Side-chain changes in a minibinder against an Actinomycetes anti-sigma factor

The binder covered a surface made of the target's N-terminal tail, the strand that follows it and one face of a neighboring helix. This patch was largely hydrophobic, with several charged side chains around it. The target was an anti-sigma factor from an Actinomycetes bacterium, possibly a single domain of it.

Target sequence: MSLAPLIELRVPVDPAAVAIVRTSVASLAARLDFTLDRLEDLRLATNEACALLLGLSNEPGPTLTAVVDSPIPGTLRVDLFRIGTSAALPDRDSFGWTVLHALVDSVAVADSDGEVHLVLTATSGMGHS

Starting binder, 64 residues: MSEEEEELLEEALELAEELERAIPEEAGEAAELVEVRLIARSASGVYYVYAYGEPAPIRFVRAR

Structure prediction before any mutation:
């Protein structure tokens, strides 16, 4: 297994603070040798995933949580959630959902302990050149 | 400490320095509400390398 640190972030639901989630994702991905194009895809995907979570509940908690790690070599995982979102799930027919699948290798929705998680997975698949 | 653990901790410290510089630049005043932890796990334990946003941040702590 690759030895990489895990980043755990709690940010207020404020656009300026959400930028830290994107920066943290890009920082870890860069250390995993993702190309610049893949880094931009991840930044856009993170932005879309955050937007989807912000739109899920009328009464969400004040913070967004992100856990960013590398579960296997060359793979980045971004787990995004908000406390209190268990009452709603992302619309799988939405434009934002379609955009996520175009930008990363997989998108999953998980309901864990009353929280809805959007989990993004991307590989550095362009490592040969 | 093993060579593998040393590399993990060095990577975590470098990432922590990068994020520490980026948080106030990216978040401005909202940076006061941002919490970040960098966690390194090895065969010998869990290390909390960096914590931003709490009154008593942890720069480096061996879990054991």

The binder's first strand paired with the target strand through backbone hydrogen bonds to target L6, E8 and R10. Its first helix ran past the tail and along target I20, S24, S27 and R31. All structures and binding effects described here, however plausible, were computed rather than measured. Each mutant was built on the best design up to that point, called the working design, and compared with it.

Mutant 1. A40L enlarged a residue in the binder's first strand that had no steady contact with the target. The change was predicted to improve binding and was kept. L40 packed against target L3 and P5, and binder R41 gained a backbone hydrogen bond to target A4, while other contacts with the tail shifted. Leucine probably reached nonpolar surface that alanine was too short to cover.

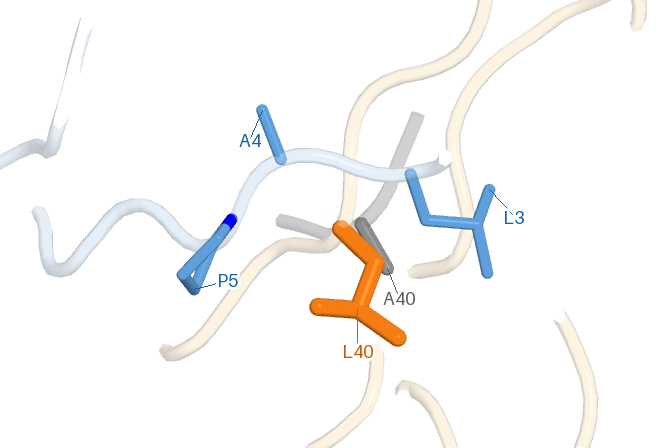
A40L beside target L3, A4 and P5, with the old side chain gray, the new one orange and target residues blue. These views use one predicted model apiece and draw its polar contacts as dashes; only those that persist from model to model count as bonds in the text.

Mutant 2. E11D+A27V altered the first helix, where E11 grazed target R31 and A27 rested on target I20. The pair was predicted to be damaging and was dropped. Both new residues kept the contacts of the old ones, so the contacts did not explain the loss. Aspartate and valine both favor helices less than the residues they replaced, which may have mattered.

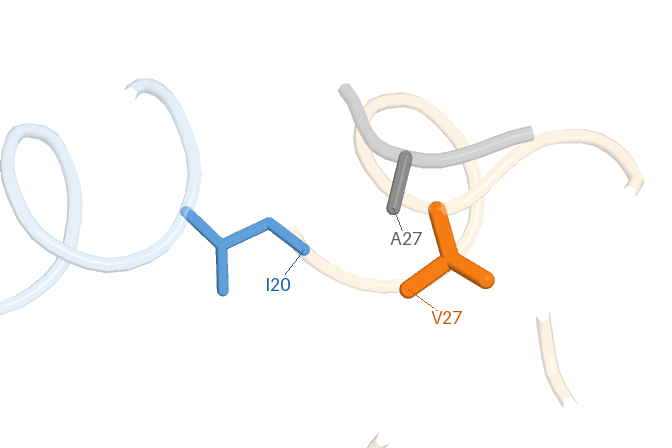
A27V beside target I20, with the old binder laid onto the new pose.

Mutant 3. L15E put a charge in place of a first-helix leucine that lay against target I7, S27 and R31. It was predicted to impair binding severely. E15 formed a hydrogen bond to target S27 and a salt bridge to target R31, but binder E18 lost those same interactions and binder E14 lost its own bridge. The glutamate apparently gave up hydrophobic packing only to compete for partners that were already engaged.

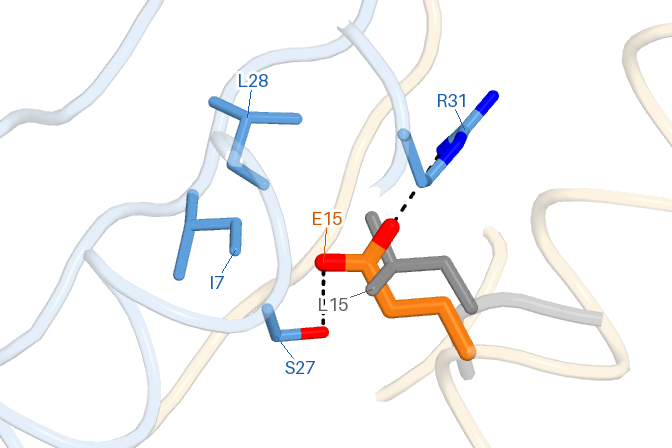
L15E among target I7, S27, L28 and R31.

Mutant 4. R37L replaced a first-strand arginine that held target E8 through both a backbone hydrogen bond and a salt bridge. This change was predicted to be highly damaging. L37 retained the backbone bond but could not form the bridge, suggesting that strand pairing here depended on help from a positive charge facing the target's glutamate.

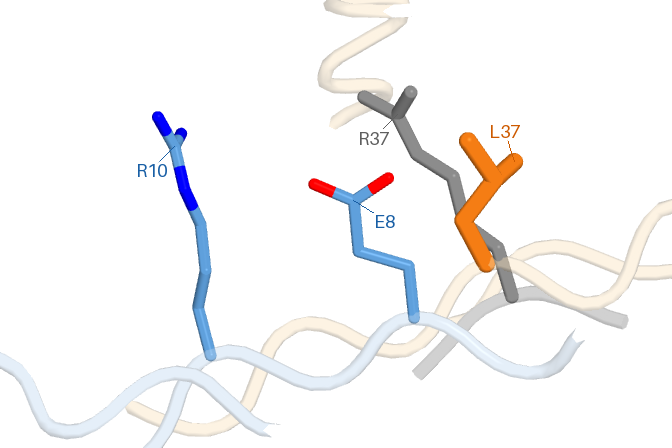
R37L opposite target E8 and R10.

Mutant 5. L38I moved the branch point of a first-strand side chain that only brushed target L6 and I7. The swap was predicted to be tolerated, with no clear gain, and the working design kept leucine. I38 lightly touched target P5, L6 and I7. Binder A12 regained contact with target P5 while contacts with target L3 and A4 were lost, shifts that may have offset each other.

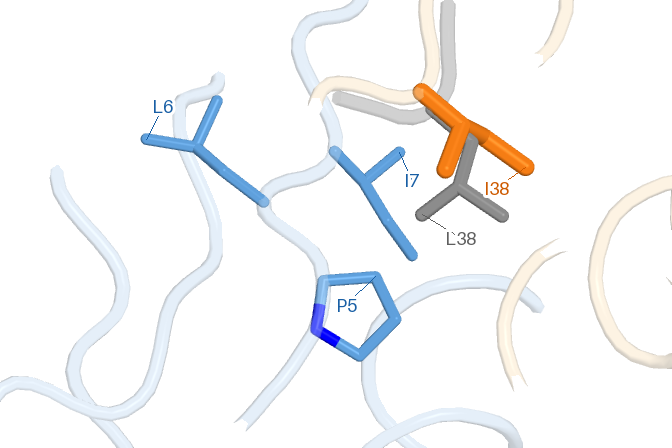
L38I near target P5, L6 and I7.

Mutant 6. E18K+R37T changed two charged residues. Binder E18 had a hydrogen bond to target S27 and a salt bridge to target R31, while R37 paired with target E8. Together the changes were predicted to impair binding greatly. The binder could not be placed reliably, so no new contacts could be read. Removing both salt bridges and setting a lysine near the target's arginine was a plausible cause, though neither change was tested alone.

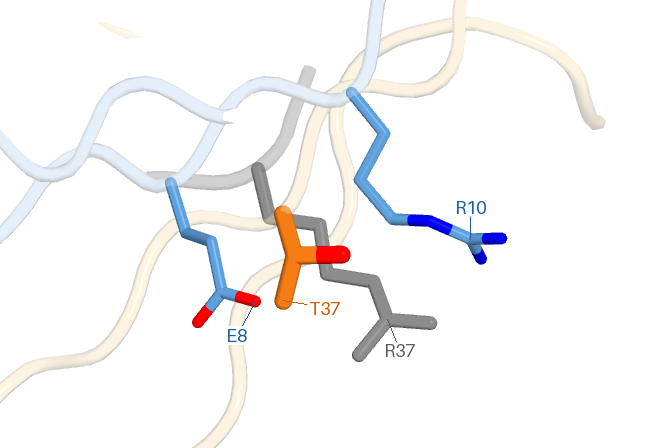
R37T with target E8 and R10.

Mutant 7. In L8A+E26L+S42T, binder L8 and S42 had both contacted target L3, and E26, late in the first helix, had contacted target T23. The combination was predicted to be advantageous and became the working design. A8 and T42 still met target L3, while L26 spread across target A19, I20 and T23. Binder L38 also settled against target I7, although R41 lost its backbone bond. Broader nonpolar coverage of the target helix was a likely benefit, but no single change could be credited.

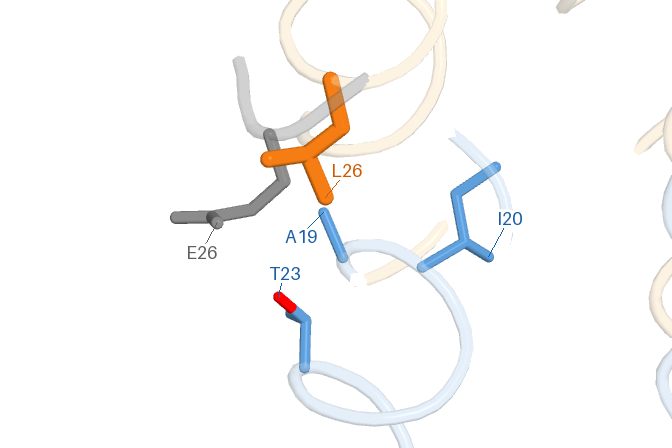
E26L beside target A19, I20 and T23.

Mutant 8. R41A shortened a first-strand arginine that by now made only glancing contact with target L3. Binding was predicted to improve, and the change was carried forward. A41 had no steady target contact, and binder I39 lost its packing against target L6, so the contacts offered no explanation for the gain.

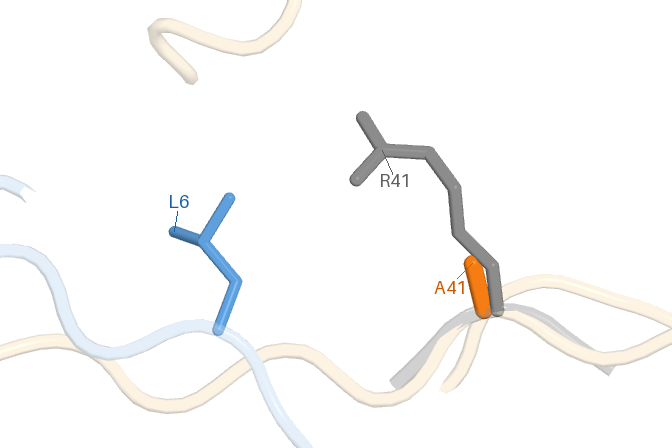
R41A near target L6.

Mutant 9. L33R introduced a charge in the binder's second helix, where leucine sat against target P12. The mutant was predicted to impair binding and was set aside. R33 still lay against that proline, and binder E4 picked up contact with target L3. Nothing in these contacts accounted for the decline.

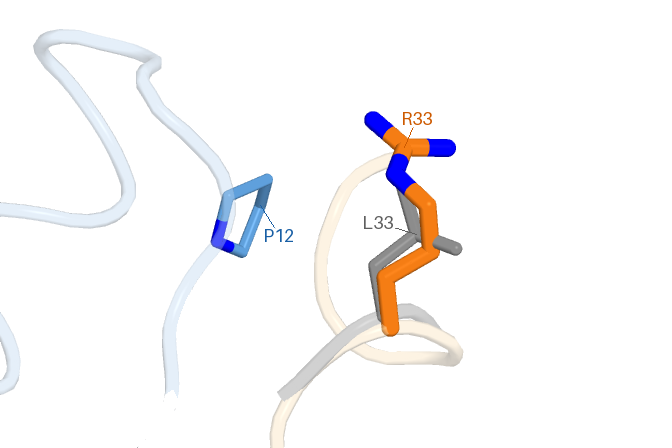
L33R beside target P12.

Mutant 10. I23L reshaped a first-helix residue that packed against target I20. It was predicted to be damaging. L23 only skimmed that residue, while binder L19 lost contact with target S24 and binder V34 with target V11. Because the two side chains are equal in size, isoleucine's shape may have suited the surrounding packing better.

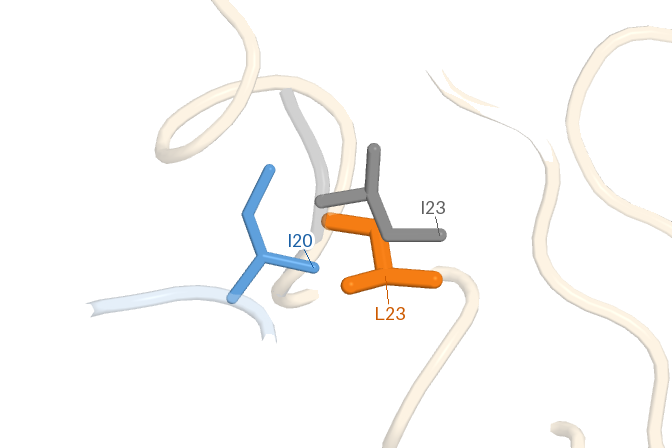
I23L beside target I20.

Mutant 11. I23L+P24S+V49I combined the change facing target I20 with changes at P24 in the first helix and V49 in the second strand, neither of which had steady target contact. The set was predicted to leave binding about the same and was not adopted. L23 packed against target I20, S24 and I49 stayed off the interface, binder L26 shifted toward target A16, and R37 lost its salt bridge. One or both added changes apparently compensated for I23L, perhaps through the binder's own fold.

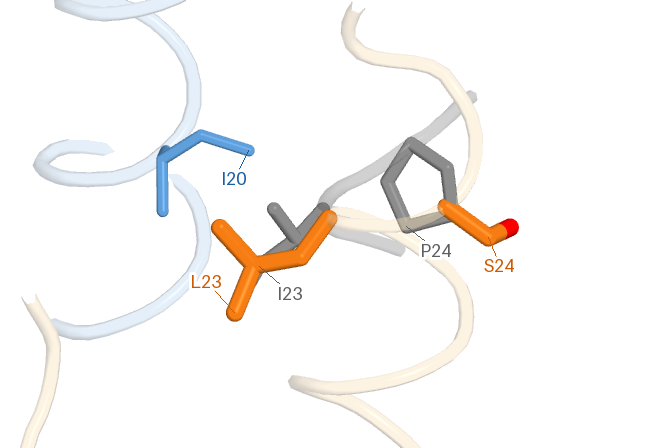
I23L and P24S with target I20.

Mutant 12. L33R+V49I changed the leucine on target P12 together with the second-strand valine outside the interface. This pair was predicted to improve binding, and both changes entered the working design. R33 contacted target P12, I49 had no steady target contact, and binder L38 gained packing against target P5. Since L33R alone had been damaging on the same background, V49I made the difference, at least alongside arginine. It may have adjusted how the binder presented its first strand.

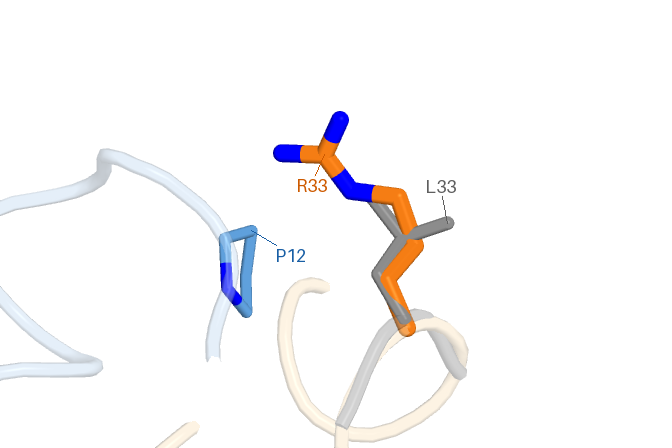
L33R next to target P12.

Mutant 13. I23L+V36L placed leucines at binder positions that packed against target I20 and L9, respectively. The changes were predicted to be damaging. Both contacts survived, but binder L19 came away from target I7. The larger L36 might have crowded the interface, although I23L had been unfavorable by itself and could have caused the loss.

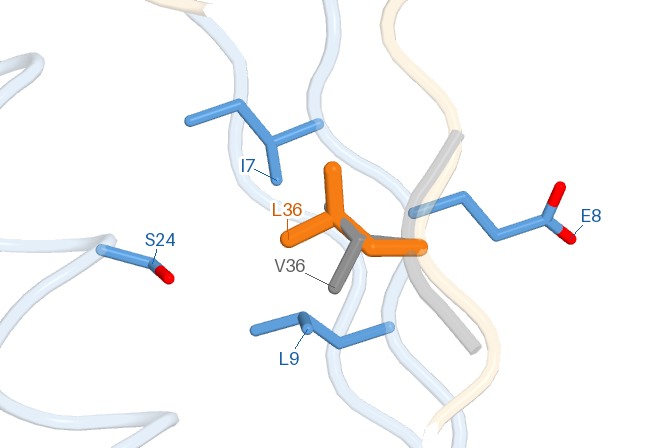
V36L among target I7, E8, L9 and S24.

Mutant 14. L19M+L26W+A30W altered both binder helices. L19 had packed against target I7 and S24, L26 had covered target A19, I20 and T23, and A30 had just reached target P12 and D14. The mutant was predicted to impair binding sharply. W30 packed against target P12 and A17, but M19 lost target S24, W26 lost target T23, and binder L15 lost target I7. The bulky rings may have wedged the surfaces apart, though their effect could not be separated from that of methionine.

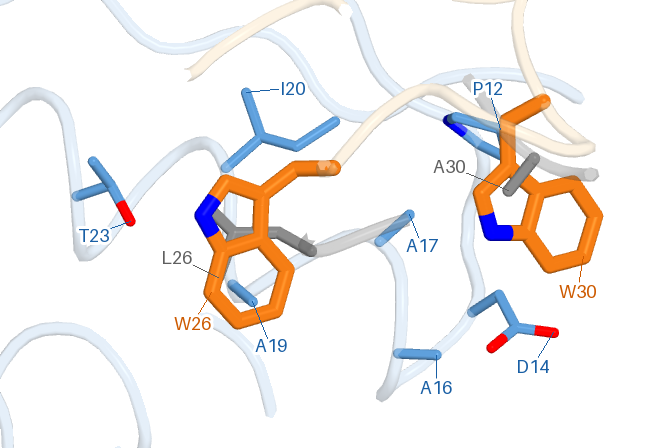
L26W and A30W with target P12, D14, A16, A17, A19, I20 and T23.

Mutant 15. L38I was made again, now with the leucine packed against target P5 and I7. On this background it was predicted to be damaging. I38 made only light contact with target P5, L6 and I7, and binder A12 lost target P5. The swap had been tolerated while leucine was loosely engaged, so the difference probably lay in there now being packing to lose.

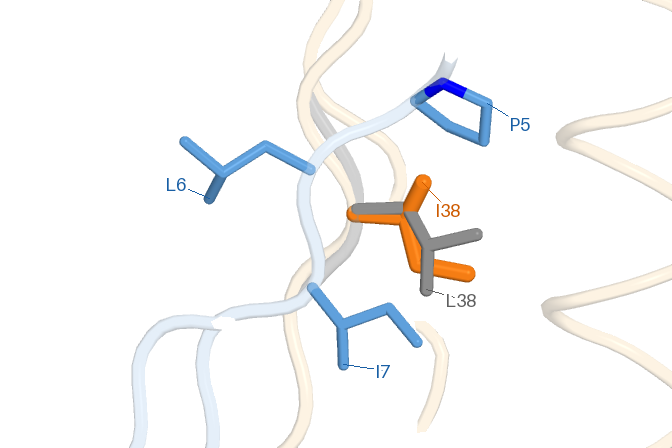
L38I beside target P5, L6 and I7.

Mutant 16. A27P replaced the alanine resting on target I20 near the end of the first helix. Proline was predicted to impair binding. P27 contacted target A16 instead, and binder R33 gained a salt bridge to target D14, but L26 lost target T23 and R37 lost its bridge to target E8. Proline cannot donate a helical hydrogen bond and may have distorted this turn.

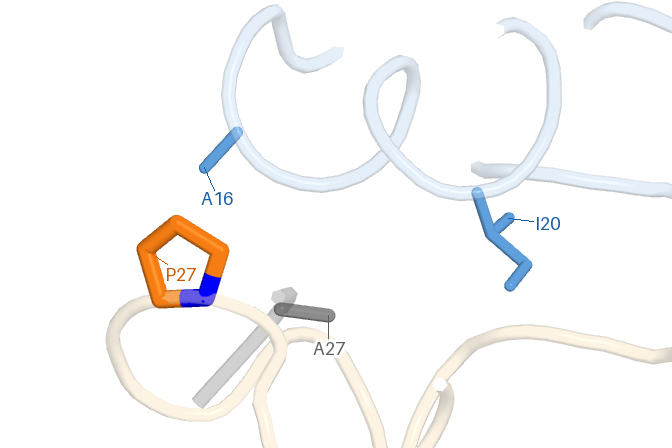
A27P near target A16 and I20.

Mutant 17. For E11D+R33W+I39H, the old contacts were binder E11 with target M1, R33 with target P12, and I39 with target L6 through both side chain and backbone. The three changes together were predicted to be damaging. D11 formed a backbone hydrogen bond to target R31, W33 stayed on target P12, and H39 kept the old contacts while adding a hydrogen bond to target E8. The contacts did not explain the result, though new polar bonds often fail to repay the cost of shedding water.

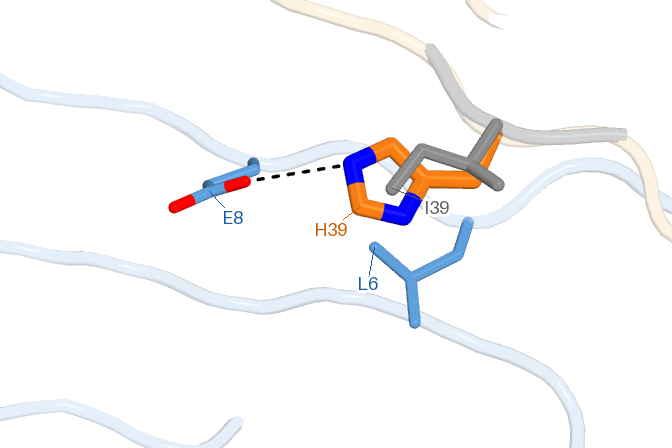
I39H beside target L6 and E8.

Mutant 18. I23L+V46T joined the change facing target I20 to one at a second-strand valine with no steady target contact. The pair was predicted to impair binding and was not kept. L23 still met target I20, T46 remained off the interface, and binder R37 added packing against target E8. These contacts showed no cause, but the outcome matched that of I23L alone, leaving the role of V46T unresolved.

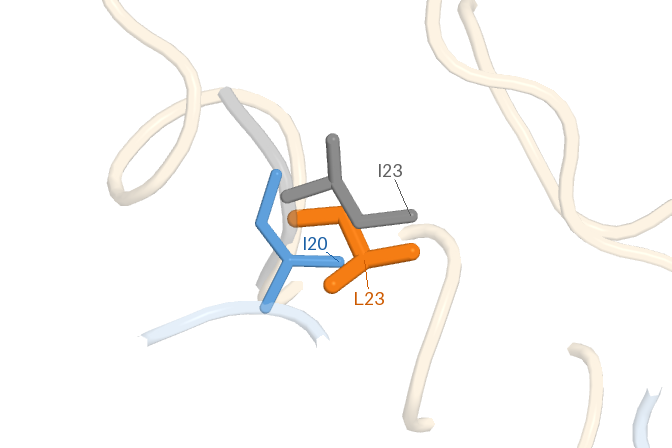
I23L next to target I20.

The best design overall was mutant 12, which carried L8A+E26L+L33R+A40L+R41A+S42T+V49I. It was predicted to bind far better than the starting binder, and its interface was modelled with confidence.

Final binder: MSEEEEEALEEALELAEELERAIPELAGEAAERVEVRLILATASGVYYIYAYGEPAPIRFVRAR

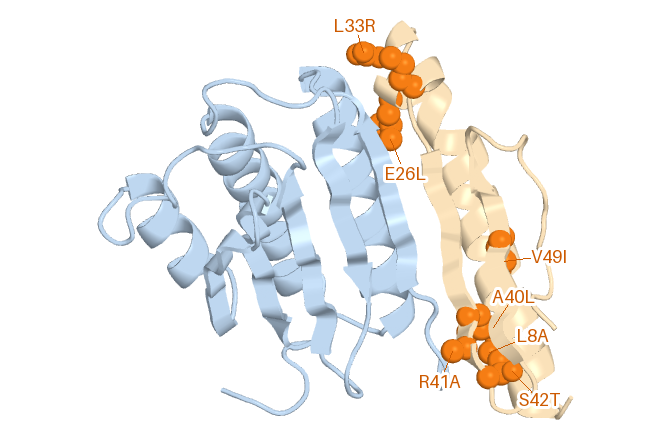
The whole final complex, with the target pale blue, the binder pale orange and side chains that differ from the start as orange spheres.

The predictions favored a binder whose strand paired with target R10, E8 and L6 through positions 35, 37 and 39. Along that strand they preferred arginine at 37 for target E8, leucine at 38 for target P5 and I7, and leucine at 40 to reach target L3 and P5. On the first helix they favored hydrophobic L15 against target I7, with acidic E18 serving target S27 and R31. Binder L19, I23, L26 and a small A27 continued the nonpolar surface toward target I20, although of these only position 23 was tested alone. Away from direct contact, alanine was favored at 41, and arginine at 33 was favored only with isoleucine at 49.

The predictions argued most strongly against a negative charge at binder position 15, loss of the arginine at 37, and the combination of methionine at 19 with tryptophans at 26 and 30. They also disfavored proline at 27 and, in most settings, exchanges between leucine and isoleucine at 23 and 38, where side-chain shape appeared to matter as well as hydrophobicity.